Biochemist: The target is Golgi phosphoprotein 3 (GPP34) from Lactobacillaceae, possibly just one domain of it: MELTTAKNYLLLTERIAKKPMLRTRFTSQSYFVLAALLDLADQDILTIDDNLDVKDGEKFARLPSYLSVFKSELSDEINQNRELKDRLSVITSWDIANQLYDGLGSELLAADLVTKVPFKNNLDTHVIYLPKAEARNQVREELRDQINNSKINRNAISLIVILEQLDALKWVFTDQDESSELTSAFHQQVDGDAFYAKEKALAKLAQDIITRKKFWFDSWLS

The starting design is a 64-residue minibinder: MKFTEREKEKKEKFFMQRFHFMDDDFTEEVEDSDFTPEEKEELRKEFGKFLARLIKKMRRFLNQ

This is the structural model for those sequences.
């Protein structure tokens, strides 16, 4: 089991705009969890169509320990017979996101792709897994290669769908001419692609969930 | 409004997440600023007091 989309999302986005993103920004963190769910769906462990359900119980049971909170929370949502968009709200779980981040961060650290730095605020101290420039650039080059040679795989589709939903492609490819050319080439290749259409719809649903929770909090704060 | 214990746990986690994100944003902004070390410490301390008030407001809200 490999969480390729989630790992590449971490490598591309963590501190790309100076500030920590995946532990400290609600929207970015929620899409990090979504990236992992899309990886699990691509490996036939989950179904994310009209339902969010376990597809392969044996593989689901063997998921790494850093997905244990996810396993527990997904089981609760399914057992309560809730609607799909309520079950997908697991992407907004702080406990799921933090456990996942520490797990994938540790794997990337062991692979020498990130460094581990402390980040202290008034409330606590936590860890940021800071991507090395070489590791981040390797993900960029892989995306360029796939797009420019018409060999875009599912992980790249998932990753680009999320980055577009965040309006984050401009941070990944900072040359405006290159960014425009890559975006145009990508869309020409996925035009009419059923997998892309499904994932785009899912990212929009995720955004609705995220926006509703942010609005509720802002209302409470006022 | 009354919440079940499960609802209180989930809502408290969500609130604390949002408070941590606000604290991270403020901390980074202060560290990137041109303020003196003394001014930075004062600003962080005042923001910590603000967060403490928000945490108390949250607890009152969840336990009303």
């Amino acid at each position: 089991m490999e969480l390729t989309t989630a790992k590449n999302y971490l490598l591309l986005t963590e501190r790309i705009a100076k500030k920590p993103m995946l532990r400290t920004r609600f929207t970015s963190q929620s899409y990090f969890v979504l990236a992992a769910l899309l990886d699990l769906a691509d490996q036939d462990i989950l179904t994310i169509d009209d339902n969010l359900d376990v597809k392969d119980g044996e593989k689901f049971a063997r998921l790494p320990s850093y997905l244990s909170v996810f396993k527990s929370e997904l089981s609760d949502e399914i057992n309560q017979n809730r609607e799909l968009k309520d079950r997908l709200s697991v992407i907004t779980s702080w406990d799921i996101a933090n456990q996942l981040y520490d797990g994938l961060g540790s794997e990337l650290l062991a692979a020498d792709l990130v460094t581990k730095v402390p980040f202290k605020n008034n409330l606590d101290t936590h860890v940021i897994y800071l991507p090395k420039a070489e590791a981040r650039n390797q993900v960029r080059e892989e995306l360029r290669d796939q797009i420019n040679n018409s060999k875009i795989n599912r992980n790249a589709i998932s990753l680009i769908v999320i980055l577009e939903q965040l309006d984050a492609l401009k941070w990944v490819f900072t040359d405006q001419d290159e960014s425009s050319e890559l975006t145009s080439a990508f869309h020409q290749q996925v035009d009419g692609d059923a997998f892309y259409a499904k994932e785009k719809a899912l990212a929009k649903l995720a955004q609705d969930i995220i926006t509703r929770k942010k609005f509720w909090f802002d209302s409470w704060l006022s | 409004m009354k919440f079940t214990e499960r609802e209180k746990e989930k809502k408290e986690k969500f609130f604390m997440q949002r408070f941590h994100f606000m604290d991270d944003d403020f901390t980074e902004e202060v560290e990137d600023s041109d303020f003196t070390p003394e001014e930075k410490e004062e600003l962080r301390k005042e923001f910590g007091k603000f967060l403490a008030r928000l945490i108390k407001k949250m607890r009152r809200f969840l336990n009303q």

Where do they meet?

Structural biologist: Every structure and binding effect here is predicted; none is measured. The binder's first helix does most of the work. Its Phe14, Phe15 and Phe19 cover an aromatic patch formed by target Trp216, Phe217 and Trp220. It also meets target Phe26 and Trp94 and the stretch from Phe119 to Asp124. The second helix adds packing around target Trp220.

Biochemist: Take that as the baseline. Does a candidate with tryptophan in place of Arg6, leucine in place of Asp23, histidine in place of Gly48 and isoleucine in place of Met58 show enhanced predicted affinity?

Structural biologist: No, it is predicted to be greatly diminished, and no reliable pose emerges. Binder Asp23 hydrogen-bonds to the target's Asn122–Leu123 loop, which a leucine side chain cannot do, but any of the four swaps could contribute.

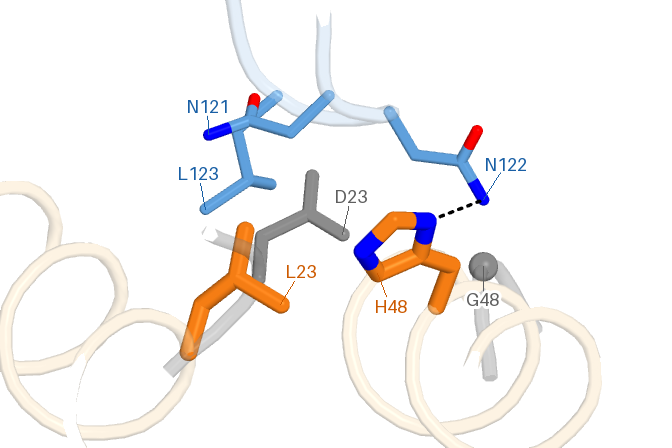
Leucine in place of Asp23 and histidine in place of Gly48, with old side chains gray, new ones orange, and target Asn121, Asn122 and Leu123 blue. Dashes in these pictures mark polar contacts in a single prediction; only those that persist from model to model count as bonds in the text.

Biochemist: Is the interaction likely to be reinforced by tryptophan in place of Phe19?

Structural biologist: No, it is predicted to be undermined. The larger ring keeps target Trp220 but trades Phe217 for Leu123, and binder Phe14 and Phe15 lose some packing. Its bulk may unsettle the aromatic cluster.

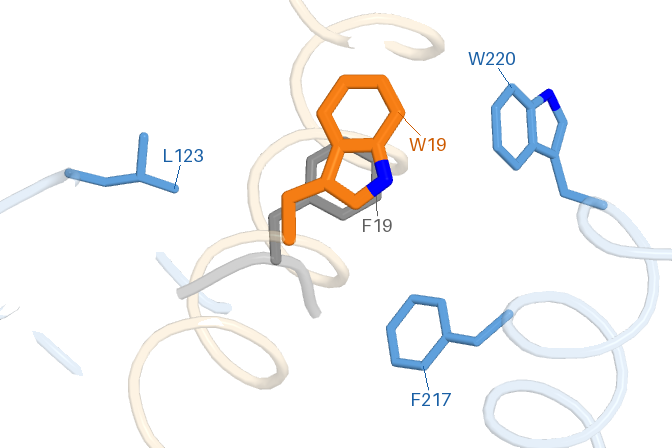
Tryptophan in place of Phe19, with target Leu123, Phe217 and Trp220.

Biochemist: What is the net effect of histidine in place of Arg6, arginine in place of Phe15, leucine in place of Phe19 and lysine in place of Glu28?

Structural biologist: A net loss in predicted binding. On the aromatic patch, positions 15 and 19 retain only target Trp220, while Lys28 turns a salt bridge with target Arg15 into a meeting of like charges. Thinner aromatic packing is a plausible cause, though not isolated.

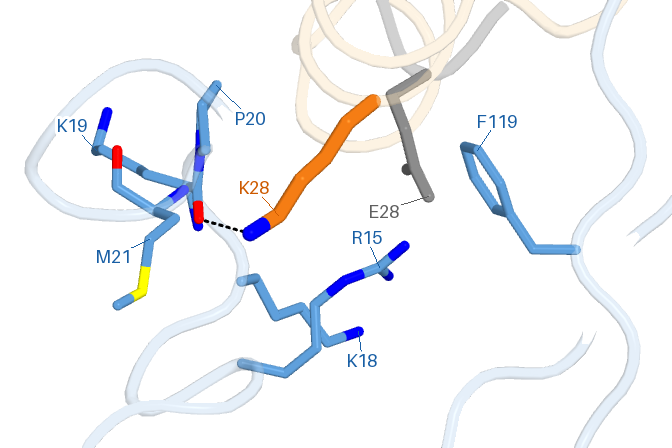
Lysine in place of Glu28, with target Arg15, Pro20 and Phe119.

Biochemist: How does affinity change with serine in place of Lys13, glutamine in place of Phe14, tyrosine in place of Phe21 and threonine in place of Lys57?

Structural biologist: Predicted affinity is about unchanged, so the baseline stays. Positions 14 and 57 disengage, but the pose shifts: Tyr21 reaches target Phe217 and hydrogen-bonds to target Asp218. Ser13 holds target Asp95 by a hydrogen bond instead of a salt bridge. Gains may offset losses.

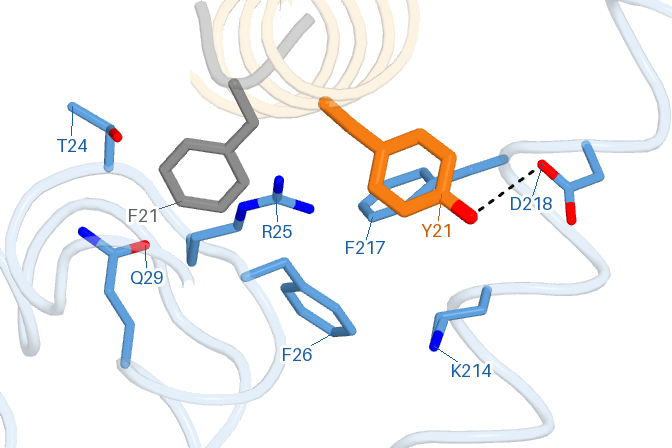
Tyrosine in place of Phe21, with target Arg25, Phe26, Phe217 and Asp218.

Biochemist: How would you characterise the bound state with asparagine in place of Gln17, tryptophan in place of Phe19, glutamine in place of Asp25 and asparagine in place of Phe47?

Structural biologist: Severely destabilised in the prediction, with no dependable pose. Trp19 is already unfavourable alone, and the other swaps endanger Gln17's hydrogen bond to target Gln29 and Asp25's salt bridge with target Arg25.

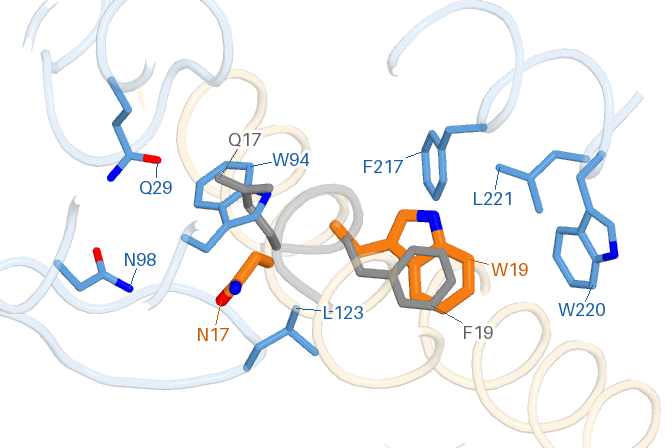
Asparagine in place of Gln17 and tryptophan in place of Phe19, with target Gln29, Trp94, Phe217 and Trp220.

Biochemist: Is affinity enhanced by tyrosine in place of Lys11, arginine in place of Glu28 and tryptophan in place of Phe61?

Structural biologist: Yes, predicted affinity is enhanced, and this candidate becomes the baseline. Tyr11 rests against target Trp216, which lysine only grazes. Arg28 gives up the salt bridge with target Arg15 yet lies against it, and Trp61 keeps target Trp220 but loses Trp216. Tyrosine's added aromatic contact may help, though no single swap can take the credit.

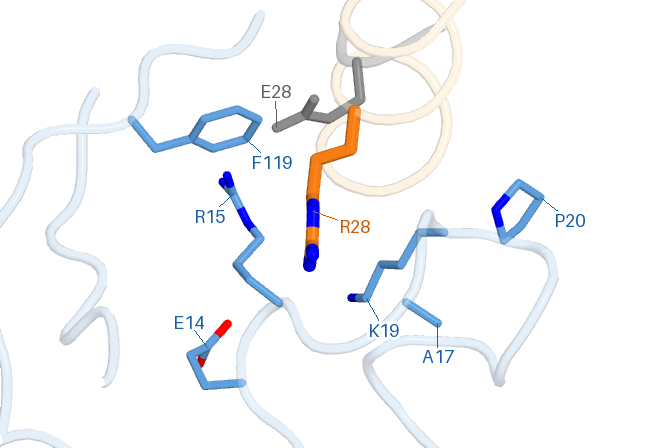
Arginine in place of Glu28, with target Arg15 and Phe119.

Biochemist: Is asparagine in place of Phe21 likely to reinforce the interaction?

Structural biologist: Yes, reinforcement is predicted, and the swap joins the baseline. Asparagine still meets target Arg25 and Phe26. Meanwhile binder Phe14 gains target Phe26, binder Met16 gains target Trp94, and binder Arg6 forms a salt bridge with target Asp76. A smaller, polar residue may let the helix settle better.

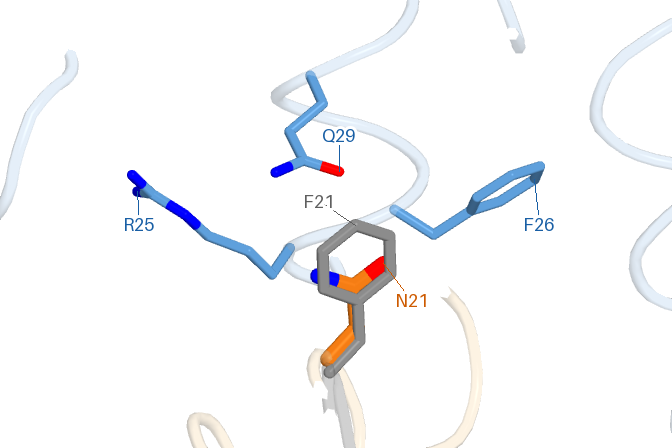
Asparagine in place of Phe21, with target Arg25, Phe26 and Gln29.

Biochemist: What is the net effect of glutamine in place of Ala52?

Structural biologist: Essentially none on predicted binding, so alanine stays. It has no lasting target contact, and glutamine merely brushes target Leu123.

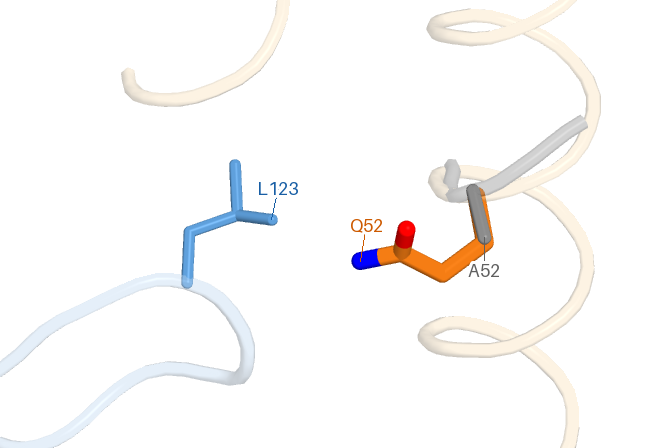
Glutamine in place of Ala52, with target Leu123.

Biochemist: How does affinity respond to arginine in place of Lys13, leucine in place of Asn21, lysine in place of Asp24 and tyrosine in place of Asp25?

Structural biologist: It is predicted to fall sharply. Position 13 loses its salt bridge with target Asp95, and the charge-reversed position 24 loses hydrogen bonds to target Asn121 and His126. The pose shifts, bringing Leu21 and Tyr25 onto target Trp94, which apparently cannot compensate.

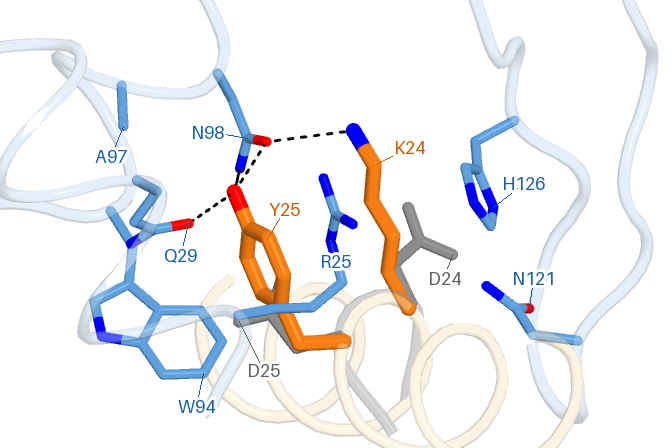
Lysine in place of Asp24 and tyrosine in place of Asp25, the old binder overlaid on the new pose, with target Arg25, Trp94, Asn121 and His126.

Biochemist: What happens to the bound state with isoleucine in place of Thr27, lysine in place of Arg44, methionine in place of Phe47 and proline in place of Lys56?

Structural biologist: It is predicted to be stabilised, and all four enter the baseline. Ile27 keeps target Phe119, a suitable partner for a nonpolar side chain, and adds target Asn121. Binder His20 gains a hydrogen bond to that asparagine too. Positions 44 and 47 meet target Asn122 as before, and position 56 stays off the interface. Proline usually strains helices, so it may simply be tolerated.

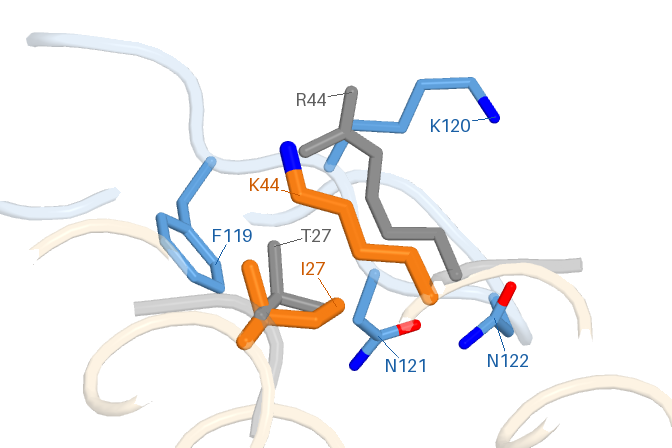
Isoleucine in place of Thr27 and lysine in place of Arg44, with target Phe119, Asn121 and Asn122.

Biochemist: Does tyrosine in place of Arg28 enhance affinity?

Structural biologist: No, predicted affinity is diminished. Arginine hydrogen-bonds to the target backbone at Ala17, Lys18 and Lys19. Tyrosine keeps only the Lys18 bond and leaves target Arg15 and Phe119, suggesting that a rigid ring fits poorly here.

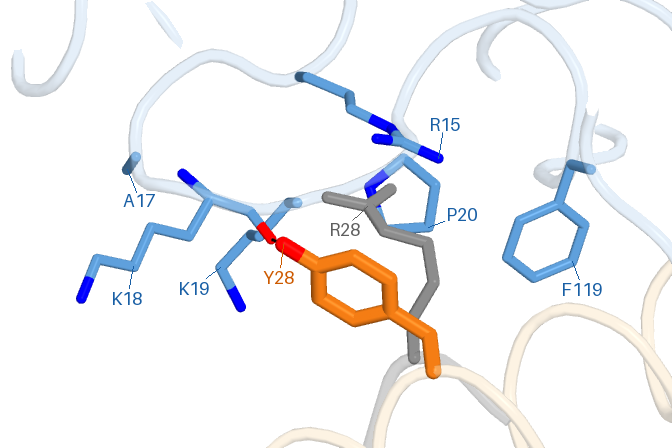
Tyrosine in place of Arg28, with target Arg15, Lys18 and Phe119.

Biochemist: Is the interaction likely to be reinforced by aspartate in place of Phe14, leucine in place of Arg28, glutamate in place of Lys44 and phenylalanine in place of Lys57?

Structural biologist: No, it is expected to be undermined. Phe14 nestles among target Phe26, Lys213, Trp216 and Phe217, whereas aspartate hardly reaches the surface. Leu28 loses arginine's hydrogen bonds, while positions 44 and 57 keep their contacts. The missing ring is a reasonable suspect.

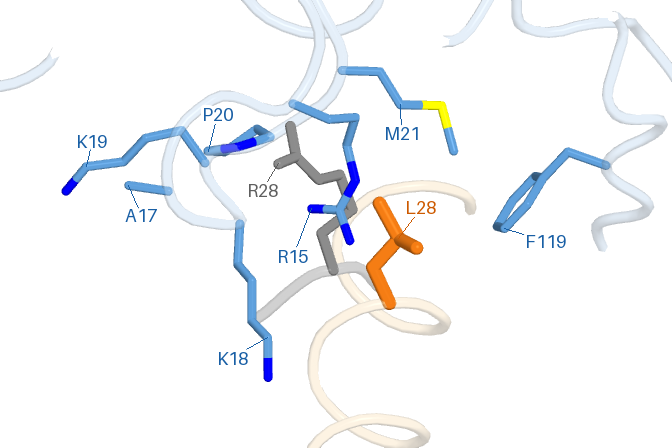
Leucine in place of Arg28, with target Arg15, Met21 and Phe119.

Biochemist: What is the net effect of glutamate in place of Lys13, tryptophan in place of Phe15 and lysine in place of Glu29?

Structural biologist: A net loss in computed binding. Glu13 puts negative charge beside target Asp95, ending the salt bridge, and Lys29 leaves target Lys19 and Pro20. Trp15 keeps its partners, but binder Phe14 loses target Trp216 and Phe217. Repulsion and crowding could both contribute.

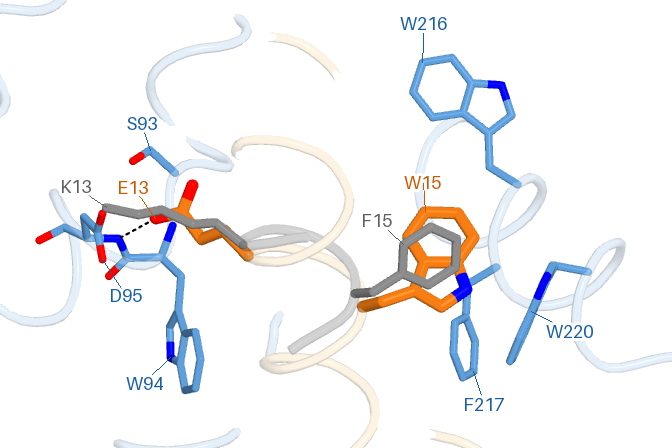
Glutamate in place of Lys13 and tryptophan in place of Phe15, with target Asp95, Trp216, Phe217 and Trp220.

Biochemist: How does valine in place of Glu29 change affinity?

Structural biologist: It is predicted to leave it about unchanged, and is not kept. Valine retains target Pro20 while losing Lys19, so glutamate's charge seems dispensable.

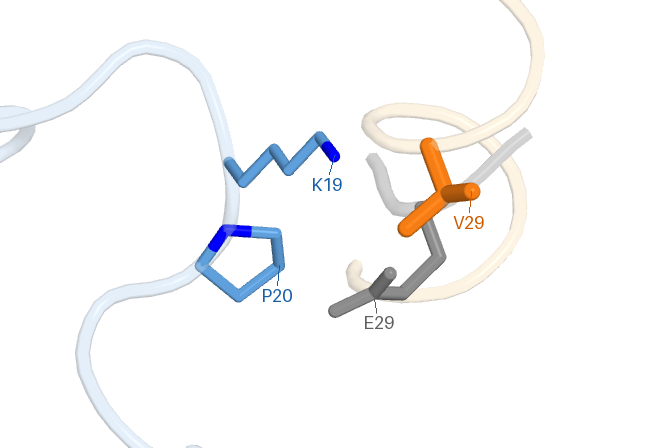
Valine in place of Glu29, with target Lys19 and Pro20.

Biochemist: How would you characterise the impact of leucine in place of Arg28 alone?

Structural biologist: The modelled bound state is about as stable, and arginine stays. Leucine loses the backbone hydrogen bonds but also the charge repulsion, keeps target Arg15 and Phe119, and adds target Met21. Since tyrosine lacks that packing, it may matter more than the bonds. This also points to the other swaps in the Asp14 candidate.

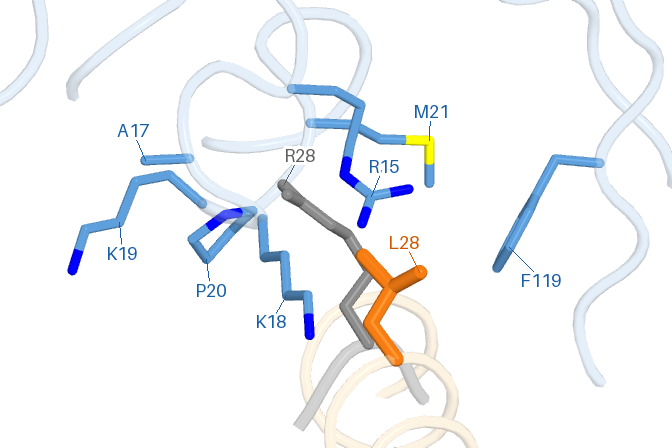
Leucine in place of Arg28, with target Arg15, Lys18, Met21 and Phe119.

Biochemist: Is affinity enhanced with glutamate in place of Phe14, tyrosine in place of Phe15, valine in place of Gln17 and methionine in place of Trp61?

Structural biologist: No, predicted affinity is greatly diminished. Glu14 forms a salt bridge with target Lys213, and Tyr15 adds hydrogen bonds. But positions 14 and 61 lose target Trp216, positions 14 and 17 lose target Phe26, and valine cannot bond to target Gln29. The new polar contacts seem a poor trade.

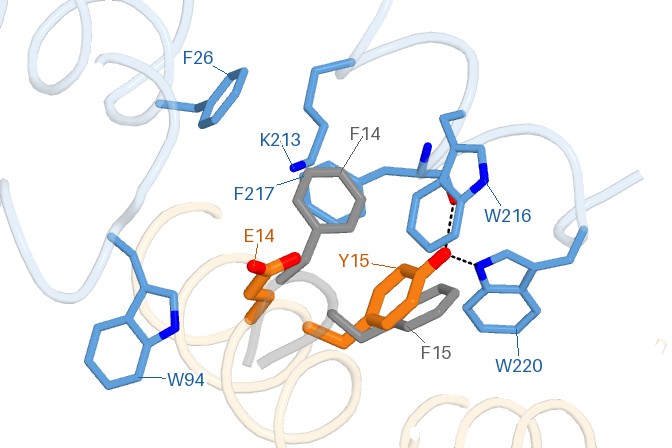
Tyrosine in place of Phe15 and glutamate in place of Phe14, with target Phe26, Lys213, Trp216 and Trp220.

Biochemist: Would tyrosine in place of Arg18, glutamine in place of Asp24, tyrosine in place of Lys44 and serine in place of Gly48 reinforce the interaction?

Structural biologist: No, it is predicted to be badly undermined. Gln24 keeps target His126 but loses the bond to Asn121, and position 44 loses its backbone bond to target Asn122. Tyr18 keeps arginine's partners, and Ser48 leans on target Asn122. These modest changes don't fully explain so large a drop.

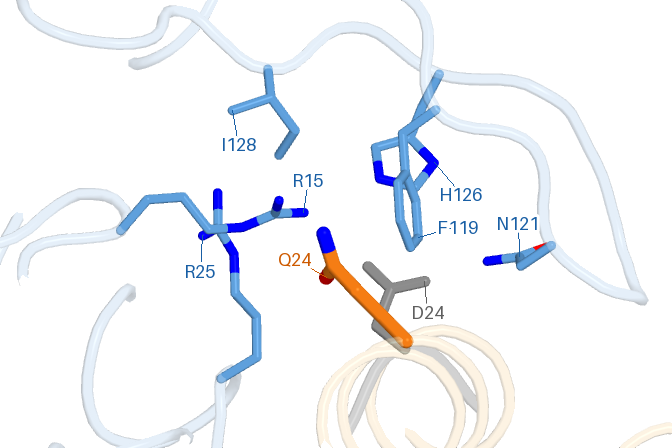
Glutamine in place of Asp24, with target Arg25, Phe119, Asn121 and His126.

Biochemist: What is the net effect of alanine in place of Phe19, methionine in place of Asp24 and glycine in place of Lys57?

Structural biologist: A large loss in predicted binding, with no trustworthy pose. The swaps remove side chains that cover target Phe217 and Trp220 and hydrogen-bond to target Asn121 and His126, probably weakening two regions together.

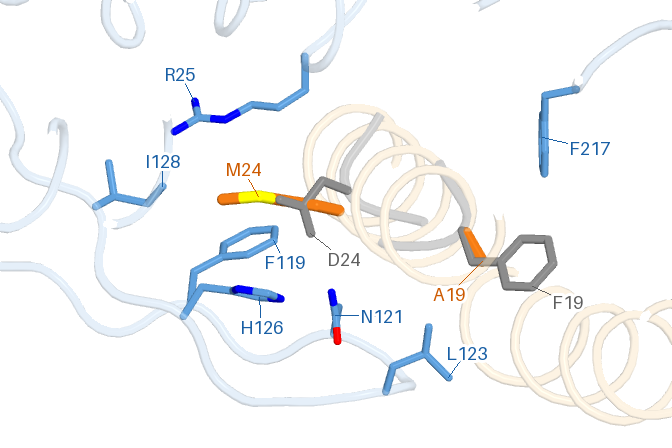
Methionine in place of Asp24 and alanine in place of Phe19, with target Asn121, His126 and Phe217.

Biochemist: Which candidate is best overall?

Structural biologist: The one carrying Tyr11, Asn21, Ile27, Arg28, Lys44, Met47, Pro56 and Trp61. It is predicted to bind far better than the start, with a confidently modelled interface: MKFTEREKEKYEKFFMQRFHNMDDDFIREVEDSDFTPEEKEELKKEMGKFLARLIPKMRRWLNQ

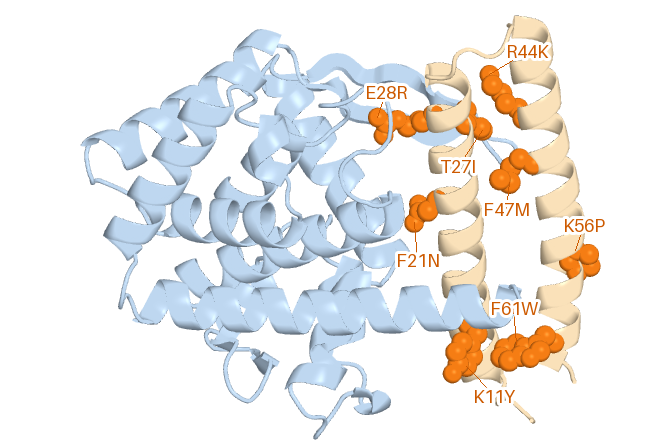
The final complex, with the target pale blue, the binder pale orange and side chains that differ from the start as orange spheres.

Biochemist: So what does this target want from a binder?

Structural biologist: The predictions favor phenylalanines at binder positions 14, 15 and 19 against target Trp216, Phe217 and Trp220, flanked by Tyr11 and Trp61. Small, polar Asn21 is the only gain traced to a single swap. The favored designs also keep polar anchors: Lys13 to target Asp95, Gln17 near target Gln29, Asp23 to target Asn122, and Asp24 to target Asn121 and His126. Beside target Phe119, isoleucine suits position 27, and arginine or leucine suits 28. Positions 29 and 52 allow some variation.

They argue against tryptophan at 19 and tyrosine at 28. Less certainly, because those swaps come in groups, they also argue against acids at 13 or 14 and against replacing Asp23 or Asp24.